# Mutations in a nanobody designed against a Bacilli ATP-binding cassette protein

Target, an ATP-binding cassette domain-containing protein from Bacilli: MSIYLNNLQKKNKNIVLFNSLNFNIPNGLYRLVGKNGVGKSTLLKLISGLDTSYTGKIVISGKRCLYLDSYPIGISPFSIKENLEILFTTFSIVPNIIQWEKLESFFSGTLNTPYGKASLGTKMKLGLSLLFFDIWDVILIDETFSPIDTDSLQLIAEDLCIKSKKNDLSIIYVAHSLNNETLLTKSNILELQEGILSWKNTNLL

Starting nanobody: QVQLVESGGGLVQAGGSLRLSCAASGFTRSPYFMYWYRQAPGKEREWVAAINVGGDRIEYADSVKGRFTISRDNAKNTVYLQMNSLKPEDTAVYYCYVFESRRYWGQGTQVTVSA

Computed backbone of the complex, before any changes:
Amino acid sequence: MSIYLNNLQKKNKNIVLFNSLNFNIPNGLYRLVGKNGVGKSTLLKLISGLDTSYTGKIVISGKRCLYLDSYPIGISPFSIKENLEILFTTFSIVPNIIQWEKLESFFSGTLNTPYGKASLGTKMKLGLSLLFFDIWDVILIDETFSPIDTDSLQLIAEDLCIKSKKNDLSIIYVAHSLNNETLLTKSNILELQEGILSWKNTNLL
Amino acid sequence: QVQLVESGGGLVQAGGSLRLSCAASGFTRSPYFMYWYRQAPGKEREWVAAINVGGDRIEYADSVKGRFTISRDNAKNTVYLQMNSLKPEDTAVYYCYVFESRRYWGQGTQVTVSA
Repeated sequence: MSIYLNNLQKKNKNIVLFNSLNFNIPNGLYRLVGKNGVGKSTLLKLISGLDTSYTGKIVISGKRCLYLDSYPIGISPFSIKENLEILFTTFSIVPNIIQWEKLESFFSGTLNTPYGKASLGTKMKLGLSLLFFDIWDVILIDETFSPIDTDSLQLIAEDLCIKSKKNDLSIIYVAHSLNNETLLTKSNILELQEGILSWKNTNLL
Repeated sequence: QVQLVESGGGLVQAGGSLRLSCAASGFTRSPYFMYWYRQAPGKEREWVAAINVGGDRIEYADSVKGRFTISRDNAKNTVYLQMNSLKPEDTAVYYCYVFESRRYWGQGTQVTVSA
């Protein structure tokens, strides 16, 4: 699985973000880094198909792309558990016993909490729980980790590291502040600077 | 390419009715859930109603129960909001919303309810 950017050109009204960007992102786990305003969120939205205002080509060799941003995806009249069941039905997911035990641990006893009364961290876990299932060809995470507690982030980090090695899957995340040793040491670094992508690999240091 | 386009908004006197529509295109199959949200001036966007693809799970915000009816036509890939007994408090921009691997919002349609 890979993501091909071919002659990608993108500008917002005032700013050229990408001018003939050519890049191949193979399967793996990537932290996308760069200065604020450089175009990280725009790049993820382009890859996800949320933003189609560009020229050139974006080619993804799979069909299932998950894009999670900093906005929670749950629905107010339902409990956390009911929101999970809606998401699982939407994606034809049937969790087995081990997967349910992982989800119960991940939500730390909040499954019966009404969504509207849940913390932001718990609300964001709804979308993040979709990462635990082998249905995605591309996963794009745009500042979703910020409100997540340390133990829950570690659970996500371990799962992503395993999936990135065993599955034909591309995972790209943006996290302005990241304090998780597993992600810091296991992620390949992809740097965006002045409309150009380049490899930085902290694991070689 | 997914698009959500709302229509049917307008100016109406209190006690009146409006019917909003949201046409969804670019999905490979009908979205599993479709939602209405609204945003009044100076307020955060709030959920109004939800309907699943089968039409057998329907939910409303307490503020609109008994007055608003959500429905959908899967052949047209369209969700509707019938709004009866409108109040000035219902004045807002009404948005169609879907989550299918990512969040999709429509551009919104203005509803204004005069006293």

The target site combines a hydrophobic patch (Ile73, Leu87, Phe91, Leu130) with a loop bearing Asp69, Tyr71, Ile75, Pro77 and Phe78, and a strand running from Arg64 to Leu68. All structures and binding outcomes here are computed, not measured. Numbering is sequential along each chain and follows no antibody scheme. The parent is the best design at each point.

## Ser101 to Leu

Changing Ser101 to Leu in CDR3 is predicted to impair binding. The serine makes a backbone-to-backbone hydrogen bond with target Tyr67, whereas the mutant cannot be placed reliably. Leucine may be too bulky so close to the strand.

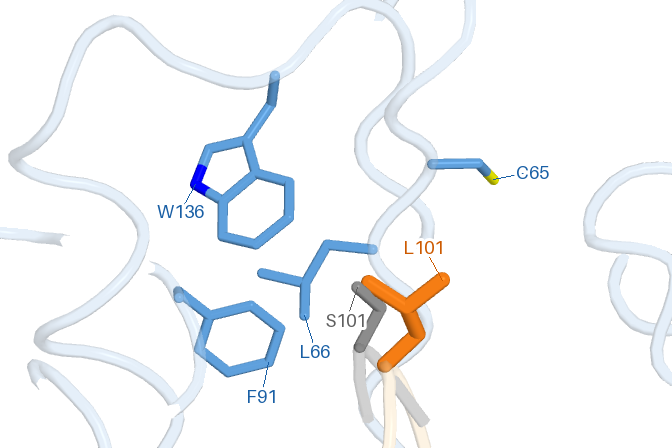
Ser101 to Leu, with the old side chain gray, the new one orange, and target Cys65, Leu66, Phe91 and Trp136 blue. These views use one predicted model apiece and draw its polar contacts as dashes; the text counts only contacts that most of the models share.

## Phe99 to Ile

The Phe99 to Ile mutant ranks worse. In the parent, this CDR3 ring rests against target Ile73, Leu87, Phe91 and Leu130; the mutant's placement is uncertain. Isoleucine is also hydrophobic, so the ring's size or shape probably matters.

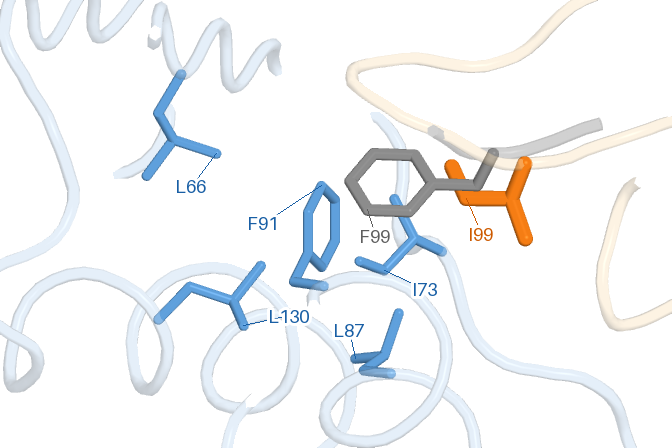
Phe99 to Ile among target Ile73, Leu87, Phe91 and Leu130.

## Phe99 to Pro and Arg102 to Gly

Together, Phe99 to Pro and Arg102 to Gly are disfavored by the calculation. Arg102 in CDR3 hydrogen-bonds to the target backbone at Ser48 and Cys65 and lies against Leu50 and Tyr67. No dependable complex emerges, and losing either the ring or the arginine could be responsible.

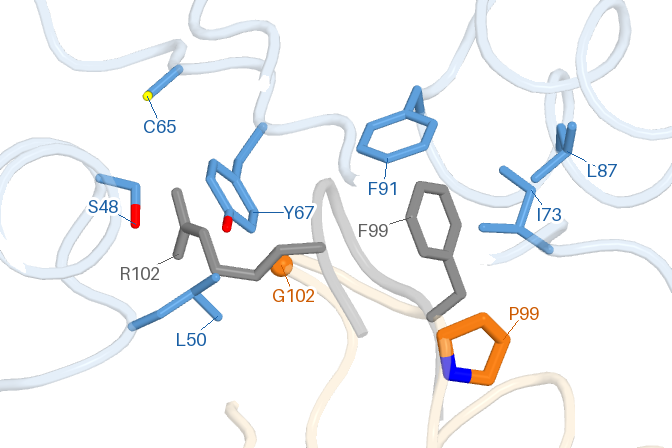
Phe99 to Pro and Arg102 to Gly, with target Ser48, Tyr67, Ile73 and Phe91.

## Tyr97 to Val and Arg102 to Ile

Tyr97 to Val with Arg102 to Ile comes out behind in the prediction. Tyr97 in CDR3 only grazes target Ile73, while Arg102 donates hydrogen bonds that an isoleucine side chain cannot. That suggests a cost at 102, but neither mutation is isolated and the new contacts are uncertain.

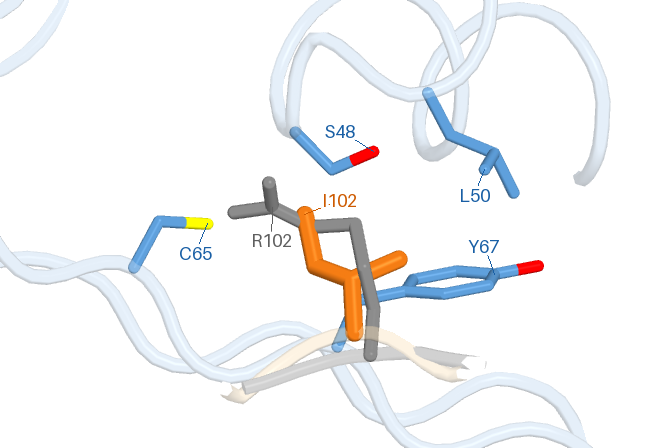
Arg102 to Ile beside target Ser48, Leu50, Cys65 and Tyr67.

## Glu59 to Arg and Tyr97 to Leu

Combining Glu59 to Arg with Tyr97 to Leu is expected to hurt. Glu59 in CDR2 sits against target Pro77 and Phe78. The mutant reverses that charge and removes the ring near target Ile73, but lacks a trustworthy model to show which matters.

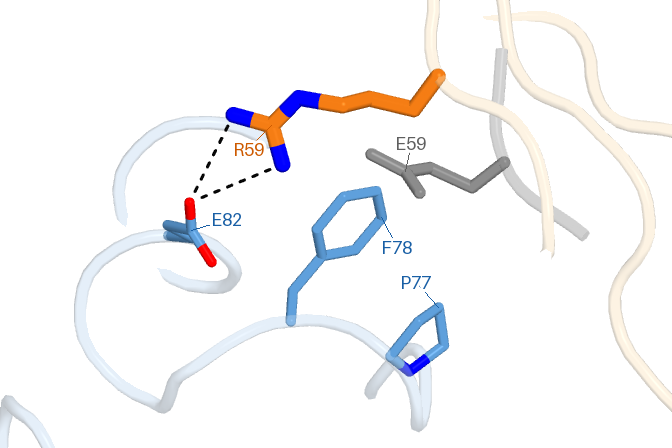
Glu59 to Arg near target Pro77, Phe78 and Glu82.

## Phe33 to Tyr

Changing Phe33 to Tyr in CDR1 is predicted to improve binding. The ring keeps its contact with target Ile86 and now also meets Phe78. The hydroxyl plausibly extends its reach while preserving aromatic packing. This mutant becomes the parent.

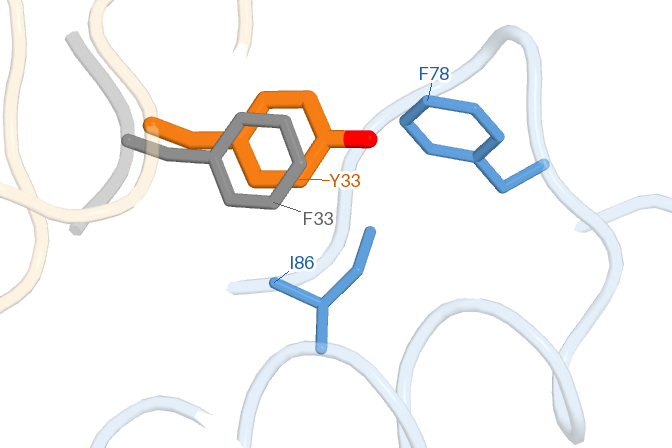
Phe33 to Tyr with target Phe78 and Ile86.

## Ser101 to Asp and Arg103 to Leu

The mutant carrying Ser101 to Asp and Arg103 to Leu ranks far worse. In this parent, Ser101 also touches target Phe91, while Arg103 in CDR3 forms a salt bridge with target Asp69 and lies along Tyr71 and Ile73. The mutant has no reliable placement. Both mutations make CDR3 more negative, which may be unfavorable near Asp69.

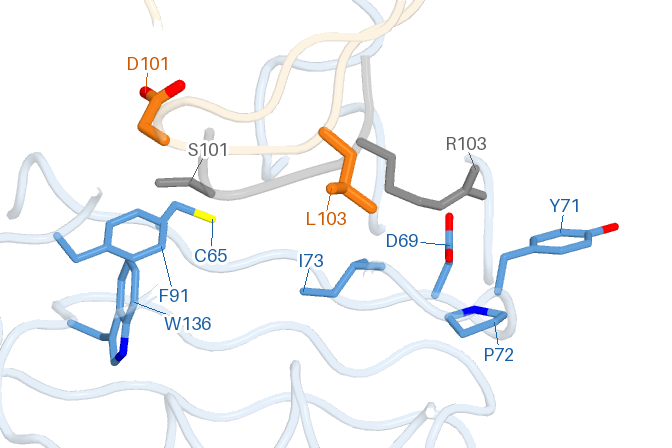
Ser101 to Asp and Arg103 to Leu, overlaid on the parent's pose, with target Asp69, Tyr71 and Phe91.

## Tyr35 to Asp and Ser101 to Pro

The calculation strongly disfavors Tyr35 to Asp with Ser101 to Pro. Tyr35 in CDR1 contacts target Ile75, a poor neighbor for a charge, and proline at 101 lacks the backbone NH used in strand pairing. Either could explain why no convincing complex is found.

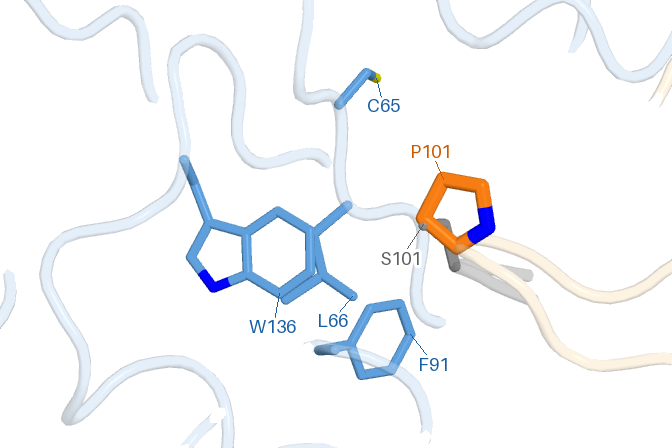
Ser101 to Pro near target Cys65, Leu66, Phe91 and Trp136.

## Tyr33 to Ala and Arg103 to Asn

With Tyr33 to Ala and Arg103 to Asn, the design ranks worse. Ala33 loses target Phe78 and only brushes Ile86. Asn103 replaces the salt bridge to target Asp69 with a hydrogen bond and gives up the packing against Tyr71 and Ile73. Both losses may contribute.

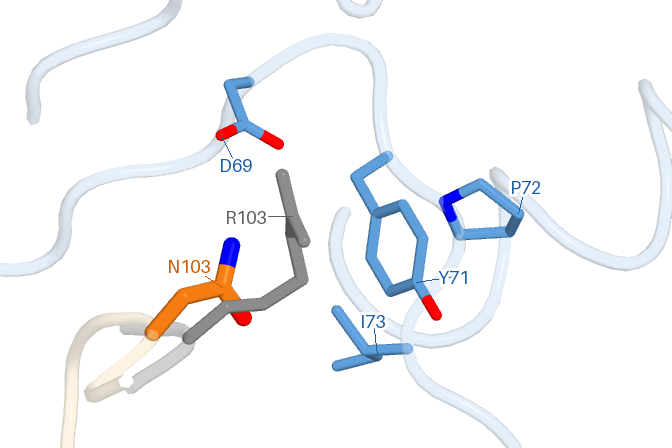
Arg103 to Asn beside target Asp69, Tyr71 and Ile73.

## Glu59 to Ile and Phe99 to Ile

Glu59 to Ile plus Phe99 to Ile comes out far behind in the prediction. The original residues meet target Pro77 and Phe78 and the hydrophobic patch, respectively; the new contacts cannot be assigned. Ile99 alone is disfavored in the starting design, so the effect of Ile59 remains unclear.

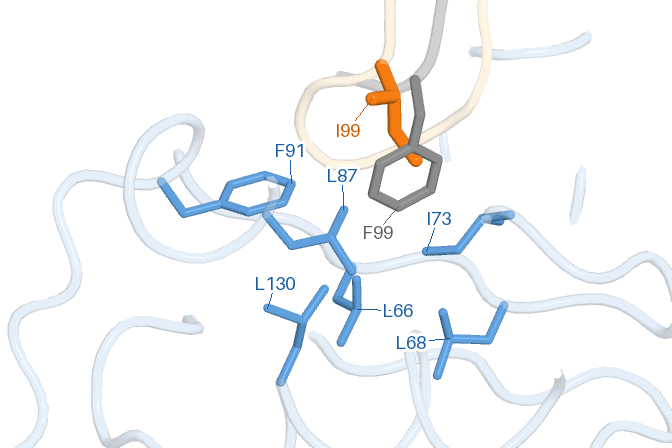
Phe99 to Ile among target Leu68, Ile73, Leu87, Phe91 and Leu130.

## Arg103 to Leu

On its own, Arg103 to Leu is expected to hurt greatly. Leucine cannot pair with target Asp69, and the binding mode becomes uncertain. The milder setback for the Asn103 double mutant, which keeps a hydrogen bond there, suggests that a polar partner for Asp69 matters.

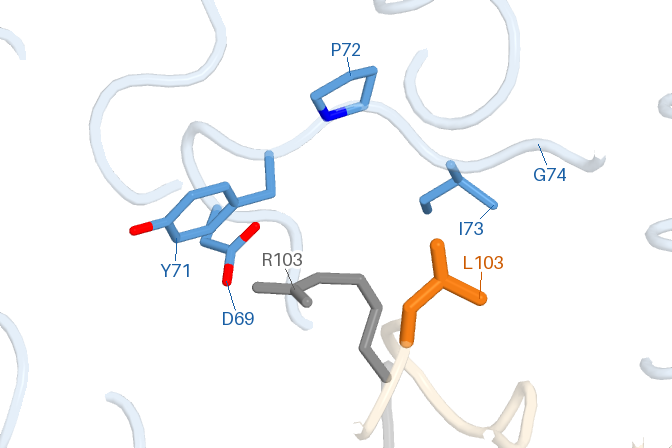
Arg103 to Leu beside target Asp69, Tyr71 and Ile73.

## Tyr33 to Gln and Tyr104 to Lys

Mutating Tyr33 to Gln and Tyr104 to Lys is predicted to impair binding severely. Tyr33 contacts target Phe78 and Ile86, and Tyr104 in CDR3 contacts target Leu50. Flexible polar side chains probably suit these nonpolar surfaces less well, though the mutant's model is too uncertain to apportion the loss.

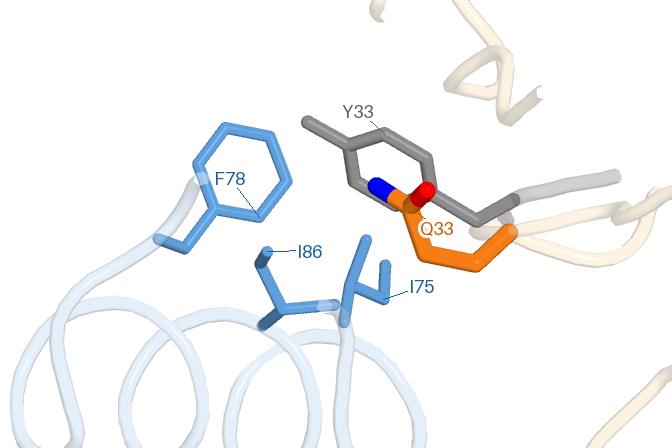
Tyr33 to Gln with target Ile75, Phe78 and Ile86.

## Ser101 to Asp

Ser101 to Asp alone ranks far worse. Serine pairs with the target strand beside Phe91, whereas aspartate yields no credible complex, perhaps because burying a charge there is costly. Each half of the earlier Asp101 and Leu103 combination thus suffices for a large predicted loss.

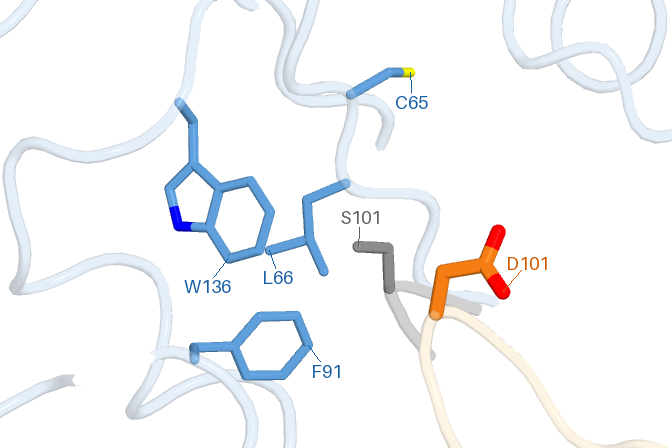
Ser101 to Asp near target Cys65, Leu66, Phe91 and Trp136.

## Arg29 to Tyr and Tyr35 to Ile

Arg29 to Tyr plus Tyr35 to Ile, both in CDR1, comes out far ahead in the prediction. Position 29 trades a hydrogen bond to the target Thr90 backbone for packing against Phe91, and Ile35 retains the contact with target Ile75.

Elsewhere, binder Tyr32 gains contact with target Ile86 and a backbone hydrogen bond to Thr90, and binder Tyr33 reaches Ile75. Binder Arg57 loses its contact with target Phe78 and its salt bridge to Glu82. CDR1 may now fit the nonpolar surface more closely, but neither mutation can be credited alone. Both are carried into the new parent.

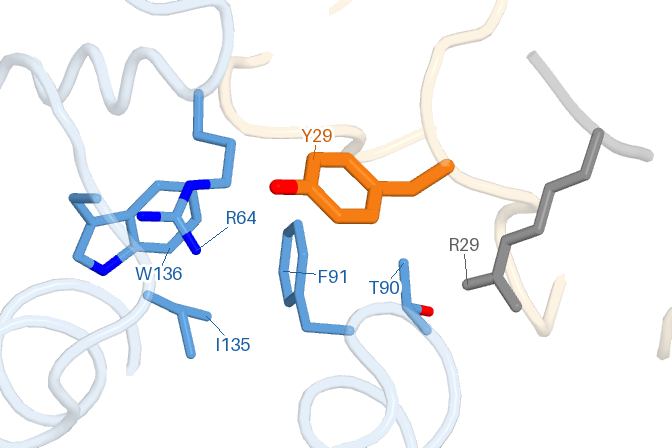
Arg29 to Tyr, with the old binder overlaid on the new pose, near target Thr90, Phe91 and Trp136.

## Phe99 to Pro and Glu100 to Ala

Pairing Phe99 to Pro with Glu100 to Ala is strongly disfavored by the calculation. Phe99 occupies the target's hydrophobic patch, now including Leu68, whereas Pro99 meets only Ile75. Glu100 skims target Phe91, and Ala100 makes only faint contact with Ile73, Leu87 and Phe91.

Binder Tyr29 shifts from target Phe91 to Thr90, and binder Tyr32 and Ser101 lose hydrogen bonds to Thr90 and Cys65. Binder Arg57 regains its former contacts, apparently without compensating for the vacated patch.

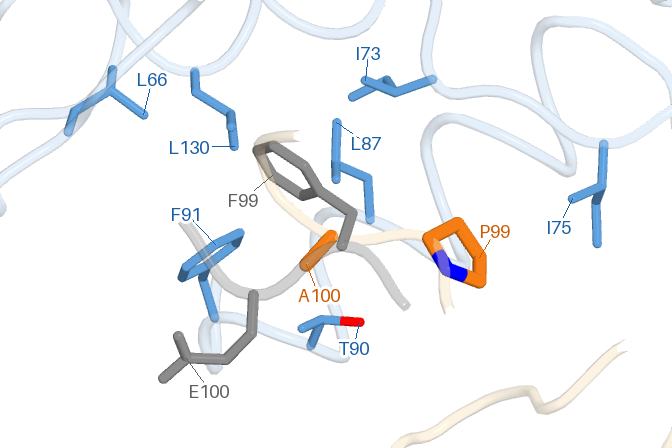
Phe99 to Pro and Glu100 to Ala, with target Ile73, Ile75, Leu87 and Phe91.

## Ser30 to Ala and Pro31 to Gly

The mutant with Ser30 to Ala and Pro31 to Gly ranks far worse. Both original CDR1 residues only lightly touch target Thr90, so contacts do not explain the result or the mutant's uncertain placement. Glycine in place of proline might loosen the loop.

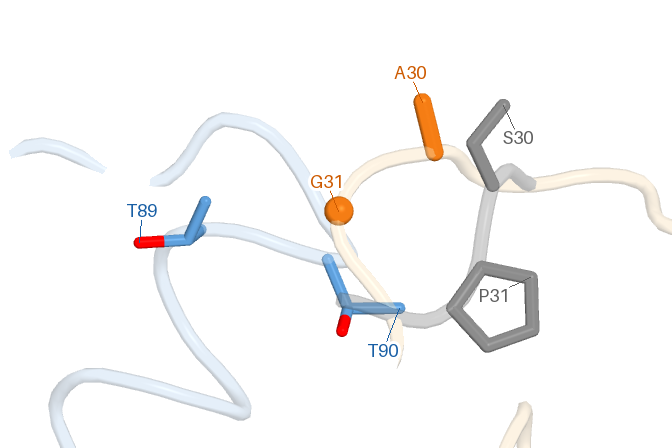
Ser30 to Ala and Pro31 to Gly, overlaid on the parent's pose, near target Thr89 and Thr90.

## The final design and what the predictions favor

The best design carries Arg29 to Tyr, Phe33 to Tyr and Tyr35 to Ile. It ranks far better than the start and has a confidently predicted interface.

Final sequence: QVQLVESGGGLVQAGGSLRLSCAASGFTYSPYYMIWYRQAPGKEREWVAAINVGGDRIEYADSVKGRFTISRDNAKNTVYLQMNSLKPEDTAVYYCYVFESRRYWGQGTQVTVSA

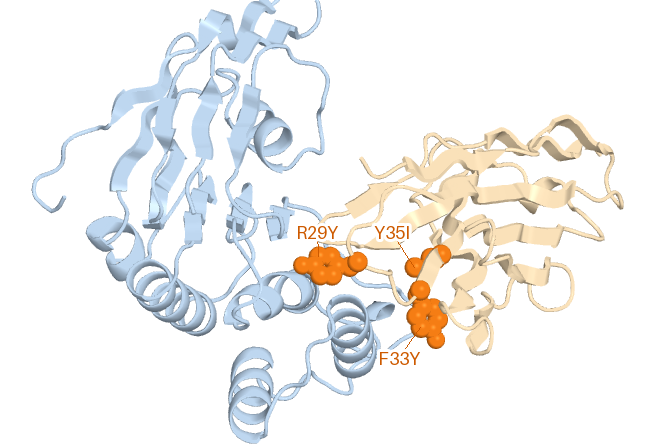
The final complex, with the target pale blue, the binder pale orange and side chains that differ from the start as orange spheres.

In CDR3, the predictions favor a large aromatic at 99 for the hydrophobic patch, a small, uncharged serine at 101 against the target strand, and arginine at 103 opposite target Asp69. Arginine at 102, hydrogen-bonded to target Ser48, also seems worth keeping, although it is replaced only in double mutants.

In CDR1, they favor tyrosine at 33, spanning target Ile75, Phe78 and Ile86, and the combination of Tyr29 against target Phe91 with Ile35 against Ile75.

They disfavor isoleucine at 99, leucine or aspartate at 101, and leucine at 103. Double mutants also argue, less directly, against proline at 99 or 101, aspartate at 35, losing the ring at 33, and replacing Ser30 and Pro31 together.